The target is an HTH hxlR-type domain-containing protein from Bacillales.

Target sequence: MNRNANEQKPTNESPCQTYRLAIEFIGKRWTGIIIYQLLEGPKRYHELLHTIDGISDRLLSERLKDLELEGLLRKRVIEEAPKKVEYELTPPGYEFIEVIKAIMNWAEKKEEYLKGGK

Starting minibinder sequence: NLEKEIKKLEKQLEKLAIGYKHEKKGPNEPDGSAPYTEEDKRAIAREYAKEYKEVKKKLEKAKKELKQ

Here is the predicted structure of the unmutated complex.
């Protein structure tokens, strides 16, 4: 068996791989909700923990790190008194609004079909 | 409904403590951001105390109304 274990395959190898990676990432619990909250603007950690009902400290911290590694958000240090850390979406992170719109449209259409019972 | 509000406020106090404990650690700095000084940490603690007091005041009011 000859495998090139050291080769990194960056991106866009095929539409199926791109879709699979995207859906596996955004399908993790809380990921989409965190992005949704940050569409309103930058937020501090305690604000996210408070606003997102049901999320644990461990999961919030883990998801924020995952999102940062994916380049969808970044930490911003606010040099005010007191000094604060905020999380904010990057430009690629803000593009998630289009995913939200698509989900909402699909969910609305699905509900219409189910009410119709046809 | 006062009972639901009381439970919500109690949960809020708990989340405030946890969230501010996390924030007090400051930035995780591989990118060169300056760490929190002791004054930064004290300022965060004062902010927590202020927010805790506000939520606690709402909780005490709700508990008093429930007793009536």
């Amino acid at each position: 068996m000859n495998r090139n274990a050291n080769e990194q395959k960056p991106t866009n190898e095929s539409p199926c791989q791109t879709y699979r990676l995207a859906i596996e990432f955004i399908g993790k619990r809380w990921t989409g909700i965190i992005i949704y909250q940050l569409l309103e603007g930058p937020k501090r950690y305690h604000e996210l923990l408070h606003t997102i009902d049901g999320i644990s400290d461990r999961l919030l911290s883990e998801r924020l790190k995952d999102l940062e590694l994916e380049g969808l958000l970044r930490k911003r240090v606010i040099e005010e008194a007191p000094k604060k850390v905020e999380y904010e979406l990057t430009p690629p992170g803000y593009e998630f609004i289009e995913v939200i719109k698509a989900i909402m449209n699909w969910a609305e259409k699905k509900e219409e079909y189910l009410k119709g019972g046809k | 409904n006062l009972e639901k509000e009381i439970k919500k406020l109690e949960k809020q106090l708990e989340k405030l403590a946890i969230g501010y404990k996390h924030e007090k650690k400051g930035p995780n700095e591989p990118d060169g951001s300056a760490p929190y000084t002791e004054e930064d940490k004290r300022a965060i603690a004062r902010e927590y105390a202020k927010e805790y007091k506000e939520v606690k005041k709402k909780l005490e009011k709700a508990k008093k109304e429930l007793k009536q």

All structures and outcomes here are computed predictions, not experimental measurements.

## Mutant 1

Is binding impaired by E23L and I44Y, with the starting design as the reference?

Prediction: Yes, severely. In the binder's first helix, Glu23 forms a salt bridge with target Arg44 and a hydrogen bond to the backbone of target Tyr45. Leucine's side chain can make neither. In the second helix, tyrosine adds bulk where Ile44 rests on target Pro82. Either replacement could be responsible, and neither is kept.

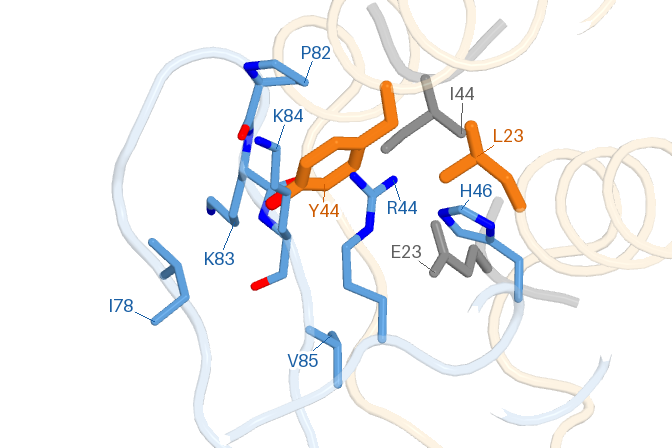
E23L and I44Y overlaid on the reference pose near target Arg44, His46 and Pro82, with old side chains gray, new ones orange and target residues blue. Throughout, dashed lines are the polar contacts of just the one model drawn; only those that persist from model to model count as bonds in the text.

## Mutant 2

How do Y20A and E47Q affect complex formation with the target?

Prediction: Complex formation is strongly disfavoured. Alanine removes the first-helix ring of Tyr20, which lies against target His46 and hydrogen-bonds to it. Glutamine removes the charge that pairs second-helix Glu47 with target Arg44. Both losses plausibly matter, and the reference stays.

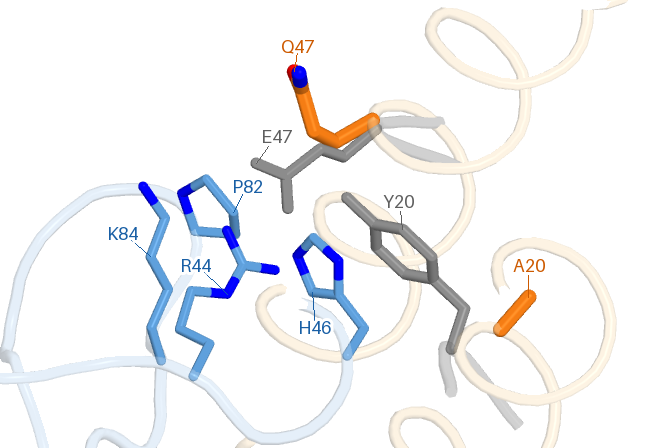
Y20A and E47Q overlaid on the reference pose, with target Arg44 and His46.

## Mutant 3

Do P27L, N28Y and A43Y render the binder less effective at binding the target?

Prediction: Yes, less effective. Late in the first helix, Pro27 sits against target Val77 and Val85, while Asn28 grazes target Lys75. Second-helix Ala43 meets target Pro82. Larger side chains may fit these places poorly, but the mutant cannot be placed reliably on the target, so its contacts are unknown. It is set aside.

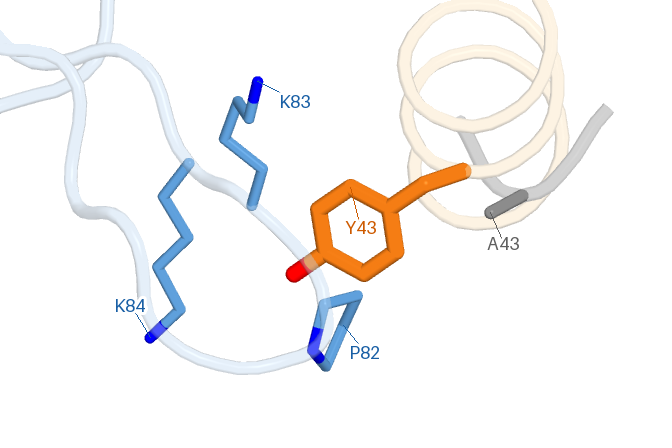
A43Y beside target Pro82, Lys83 and Lys84.

## Mutant 4

Which binds the target more strongly, the Y20T mutant or the reference?

Prediction: The reference binds more strongly, and stays. Threonine retains a hydroxyl but is much shorter than tyrosine and has no ring to lay against target His46. This lone replacement suggests that binder position 20 needs tyrosine's reach or aromatic surface.

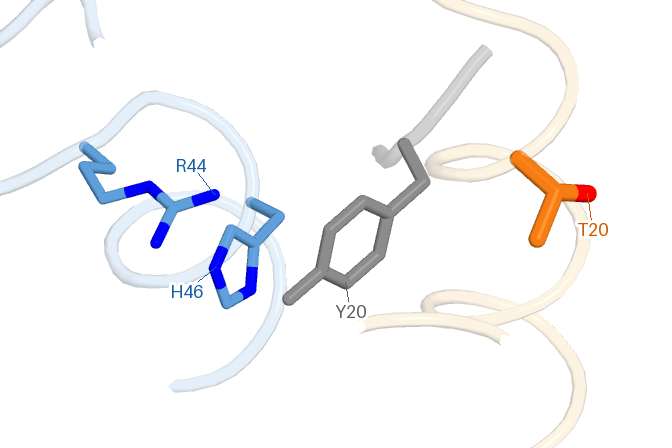
Y20T overlaid on the reference pose, near target Arg44 and His46.

## Mutant 5

Does S33E raise binding?

Prediction: It doesn't; it lowers it. Ser33, in the loop between the binder's helices, only brushes target Val77. That slight contact does not explain the decline, and the glutamate's own contacts are uncertain. The reference is unchanged.

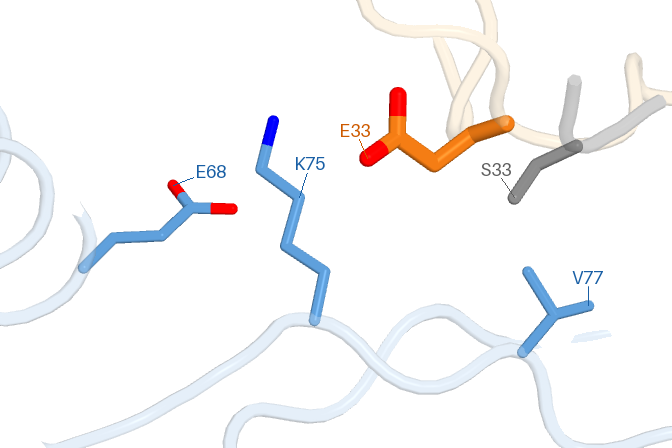
S33E with target Glu68, Lys75 and Val77.

## Mutant 6

Is binding impaired by H22F?

Prediction: Yes, impaired. His22, in the first helix, leans against target Tyr45. Phenylalanine also offers a flat ring, but it is larger and lacks histidine's nitrogens, so size or polarity may matter here. His22 is retained.

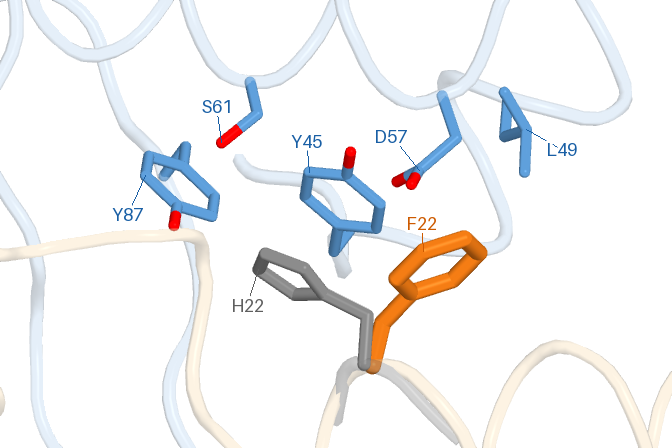
H22F among target Tyr45, Asp57, Ser61 and Tyr87.

## Mutant 7

What do E23N and G26M do to complex formation?

Prediction: They strongly disfavour it. Asparagine is shorter than binder Glu23 and uncharged, so it cannot preserve the salt bridge to target Arg44. Further along the first helix, methionine adds a long side chain where Gly26 just reaches target Val85. The lost charge is a plausible cause, though the effects cannot be separated. Both replacements are dropped.

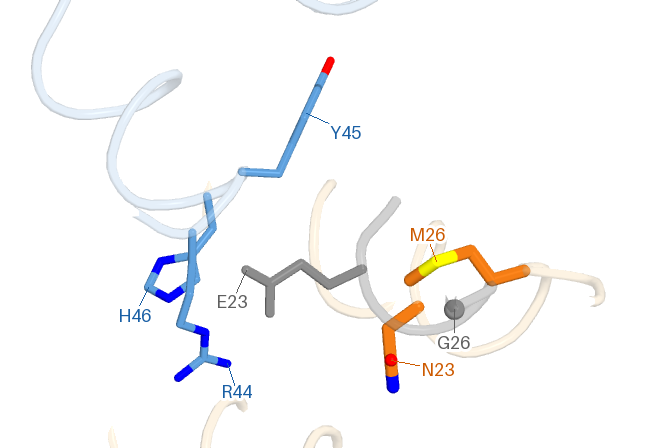
E23N and G26M overlaid on the reference pose, with target Arg44, Tyr45 and His46.

## Mutant 8

Do Y20E and H22M make the binder less effective at binding the target?

Prediction: Yes, less effective. The first-helix rings that meet target His46 and Tyr45 give way to flexible chains, one of them charged. As in mutants 4 and 6, the original rings seem to suit this patch better, and they remain.

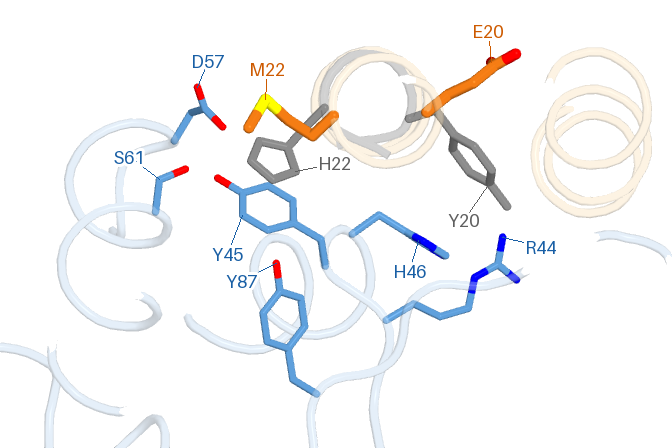
Y20E and H22M near target Tyr45, His46 and Asp57.

## Mutant 9

Which binds more strongly, the reference or a mutant carrying G26L, I44L and Y48F?

Prediction: The mutant appears stronger, and becomes the reference. Binder Leu26 settles against target Val85, which glycine hardly reached. In the second helix, Leu44 keeps isoleucine's contact with target Pro82, and Phe48 meets target His46, whereas Tyr48 had no stable partner.

Elsewhere, binder Glu23 gains a hydrogen bond to target His46 and binder Asp31 a salt bridge to target Lys75, while binder Pro27 loses touch with target Val77. Added nonpolar packing may explain the gain, but no single replacement can be credited.

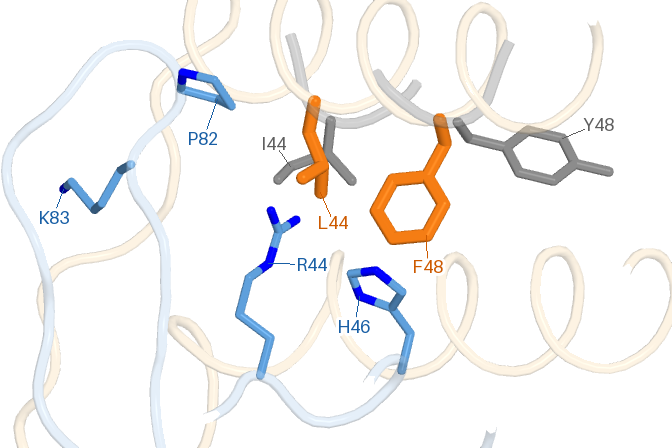
I44L and Y48F with target Arg44, His46, Pro82 and Lys83.

## Mutant 10

Does E51M raise binding over this new reference?

Prediction: It doesn't; it lowers it sharply. Second-helix Glu51 makes only glancing contact with target His46, too little to explain so large an effect. Its charge may help the binder's fold or complement this part of the target. Glu51 stays.

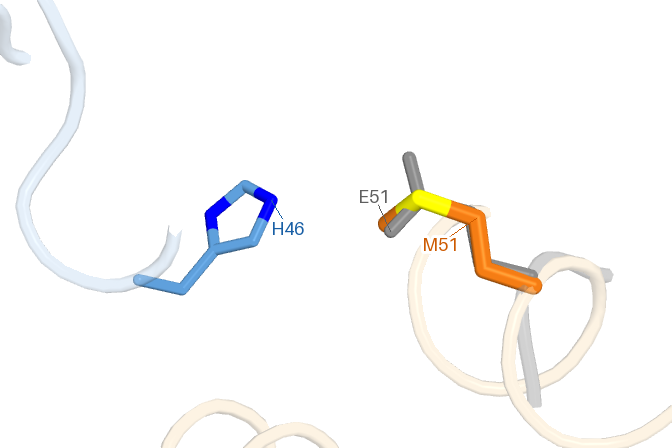
E51M overlaid on the reference pose, beside target His46.

## Mutant 11

Is binding impaired by H22Y, S33A and L44I together?

Prediction: Yes, greatly. Tyrosine enlarges the ring facing target Tyr45, alanine removes a loop hydroxyl near target Val77, and isoleucine restores the original residue beside target Pro82. Mutant 6 makes position 22 a suspect, although the other replacements may contribute. None is carried forward.

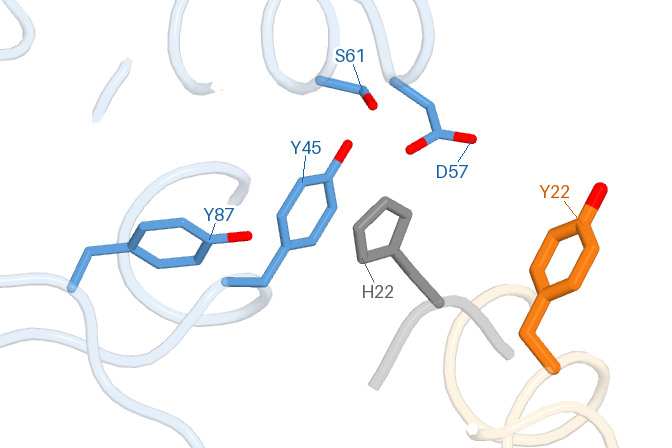
H22Y overlaid on the reference pose, among target Tyr45, Asp57, Ser61 and Tyr87.

## Mutant 12

How does H22F affect complex formation when made in the current reference?

Prediction: Complex formation is strongly disfavoured. Binder His22 still rests on target Tyr45 in the reference, while the mutant has no dependable bound arrangement. Phenylalanine fares poorly in both backgrounds, strengthening the inference that this site prefers a small, polar ring. Histidine is kept.

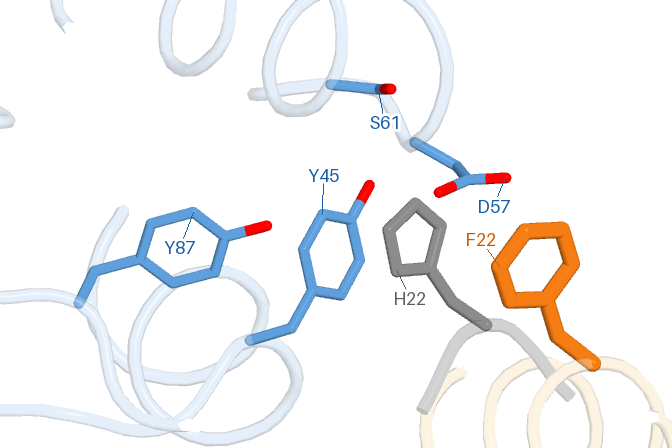
H22F overlaid on the reference pose, with target Tyr45, Asp57, Ser61 and Tyr87.

## Mutant 13

Does E23S render the binder less effective at binding the target?

Prediction: Yes, far less effective. In this reference, binder Glu23 lies against target Arg44 and His46, pairing with the arginine's charge and hydrogen-bonding to the histidine's backbone and side chain. Serine is neutral and probably too short to sustain that network. This replacement isolates the importance of Glu23, which stays.

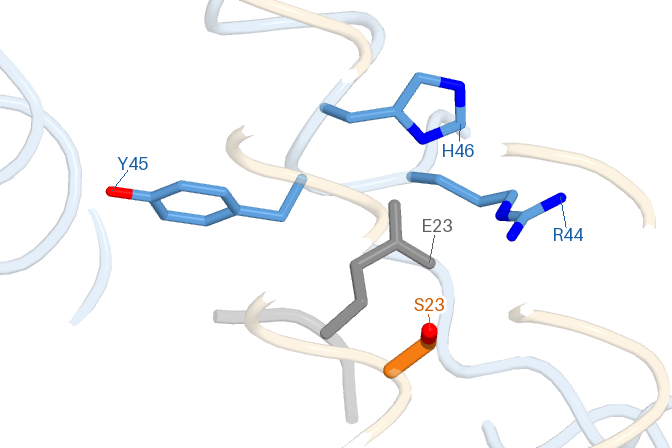
E23S overlaid on the reference pose, near target Arg44, Tyr45 and His46.

## Mutant 14

Which binds the target more strongly, the E14K mutant or the reference?

Prediction: The mutant appears stronger, and takes over as the reference. Neither glutamate nor lysine at this first-helix position holds a lasting target contact, so the effect is probably indirect. Nearby, binder Lys11 gains a salt bridge to target Asp53, perhaps because reversing the charge makes this stretch more attractive to an acidic partner.

Binder Tyr20 also picks up the packing and hydrogen bond with target His46 seen in the starting design. In exchange, binder Glu23 loses its packing on that histidine and its bond to the histidine's backbone, and binder Tyr36 loses its hydrogen bond to the backbone of target Lys83.

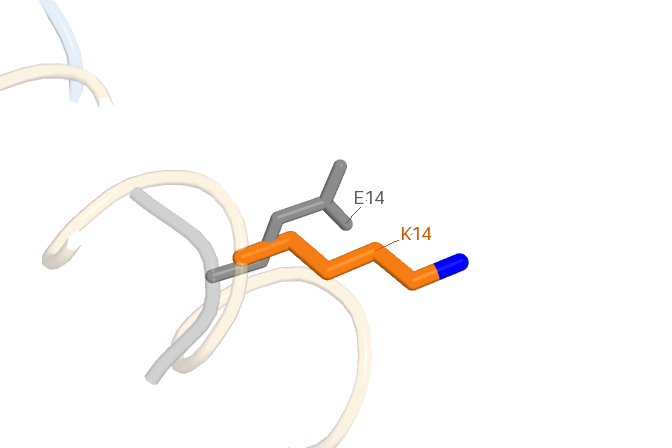
E14K, with no target residue close enough to be drawn.

## Mutant 15

Does combining P30I, S33E and E51M raise binding?

Prediction: It doesn't; it lowers it steeply. In the binder's loop, Pro30 has no consistent target partner and Ser33 skims target Val77, while second-helix Glu51 scarcely meets target His46. These contacts explain little, but E51M is a likely cause given its effect alone in mutant 10. The reference stands.

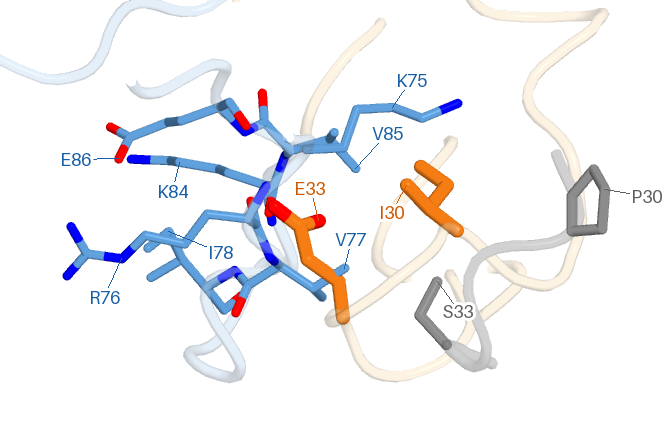
P30I and S33E overlaid on the reference pose, near target Lys75, Val77 and Val85.

## Mutant 16

Is binding impaired by P30I and S33E, with Glu51 left in place?

Prediction: Not at all; it's enhanced, and both replacements are kept. Unlike proline, binder Ile30 nestles against target Lys75 and Val85. Binder Glu33 lies against target Val77, which serine only brushed, and forms a salt bridge with target Lys83, despite the like charge of target Glu79 nearby. Binder Tyr36 regains its hydrogen bond to the Lys83 backbone, while the backbone of binder Pro35 loses its bond to that lysine.

Only E51M separates this mutant from mutant 15, tying that decline to position 51. S33E alone is unfavourable in the starting design, so its effect may depend on Ile30 or on the replacements adopted earlier.

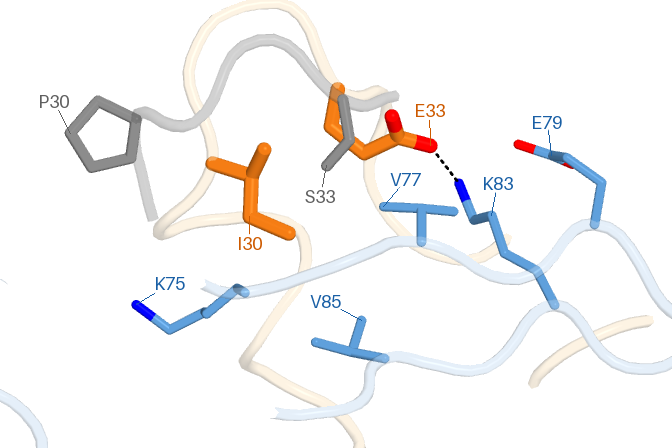
P30I and S33E with target Lys75, Val77, Glu79, Lys83 and Val85.

## What this target wants from a binder

The best design overall is mutant 16, which carries E14K, G26L, P30I, S33E, I44L and Y48F. It is predicted to bind far better than the starting design, with a confidently modelled interface.

Final sequence: NLEKEIKKLEKQLKKLAIGYKHEKKLPNEIDGEAPYTEEDKRALAREFAKEYKEVKKKLEKAKKELKQ

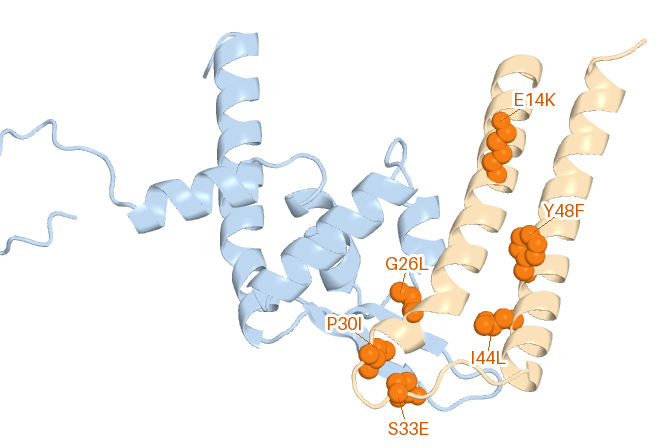
The whole final complex, with the target pale blue, the binder pale orange and side chains that differ from the start as orange spheres.

Around target Arg44, Tyr45 and His46, the predictions favour acids and rings. Binder Glu23 and Glu47 pair with the arginine, His22 rests on the tyrosine, and Tyr20 meets the histidine. Earlier in the first helix, Lys11 pairs with target Asp53, Gln12 contacts target His50, and Lys15 and Ile18 cover target Leu49. Lysine is preferred to glutamate at binder position 14, even without direct contact.

Along the target's strands, the predictions favour nonpolar packing bordered by acids. Binder Leu26, Pro27 and Ile30 gather on target Val85, while binder Glu29 and Glu33 pair with target Lys75 and Lys83, respectively. Binder Tyr36 and Asp40 hold the Lys83 backbone, and binder Ala43 meets target Pro82. Leu44 and Phe48 enter the binder together with Leu26 but are not among the final contacts, so their own value is unresolved.

The predictions argue against shortening or neutralising binder Glu23, removing the ring of Tyr20, putting a larger ring in place of His22, and exchanging Glu51 for methionine. That last case shows that a residue with little target contact is not necessarily free to change.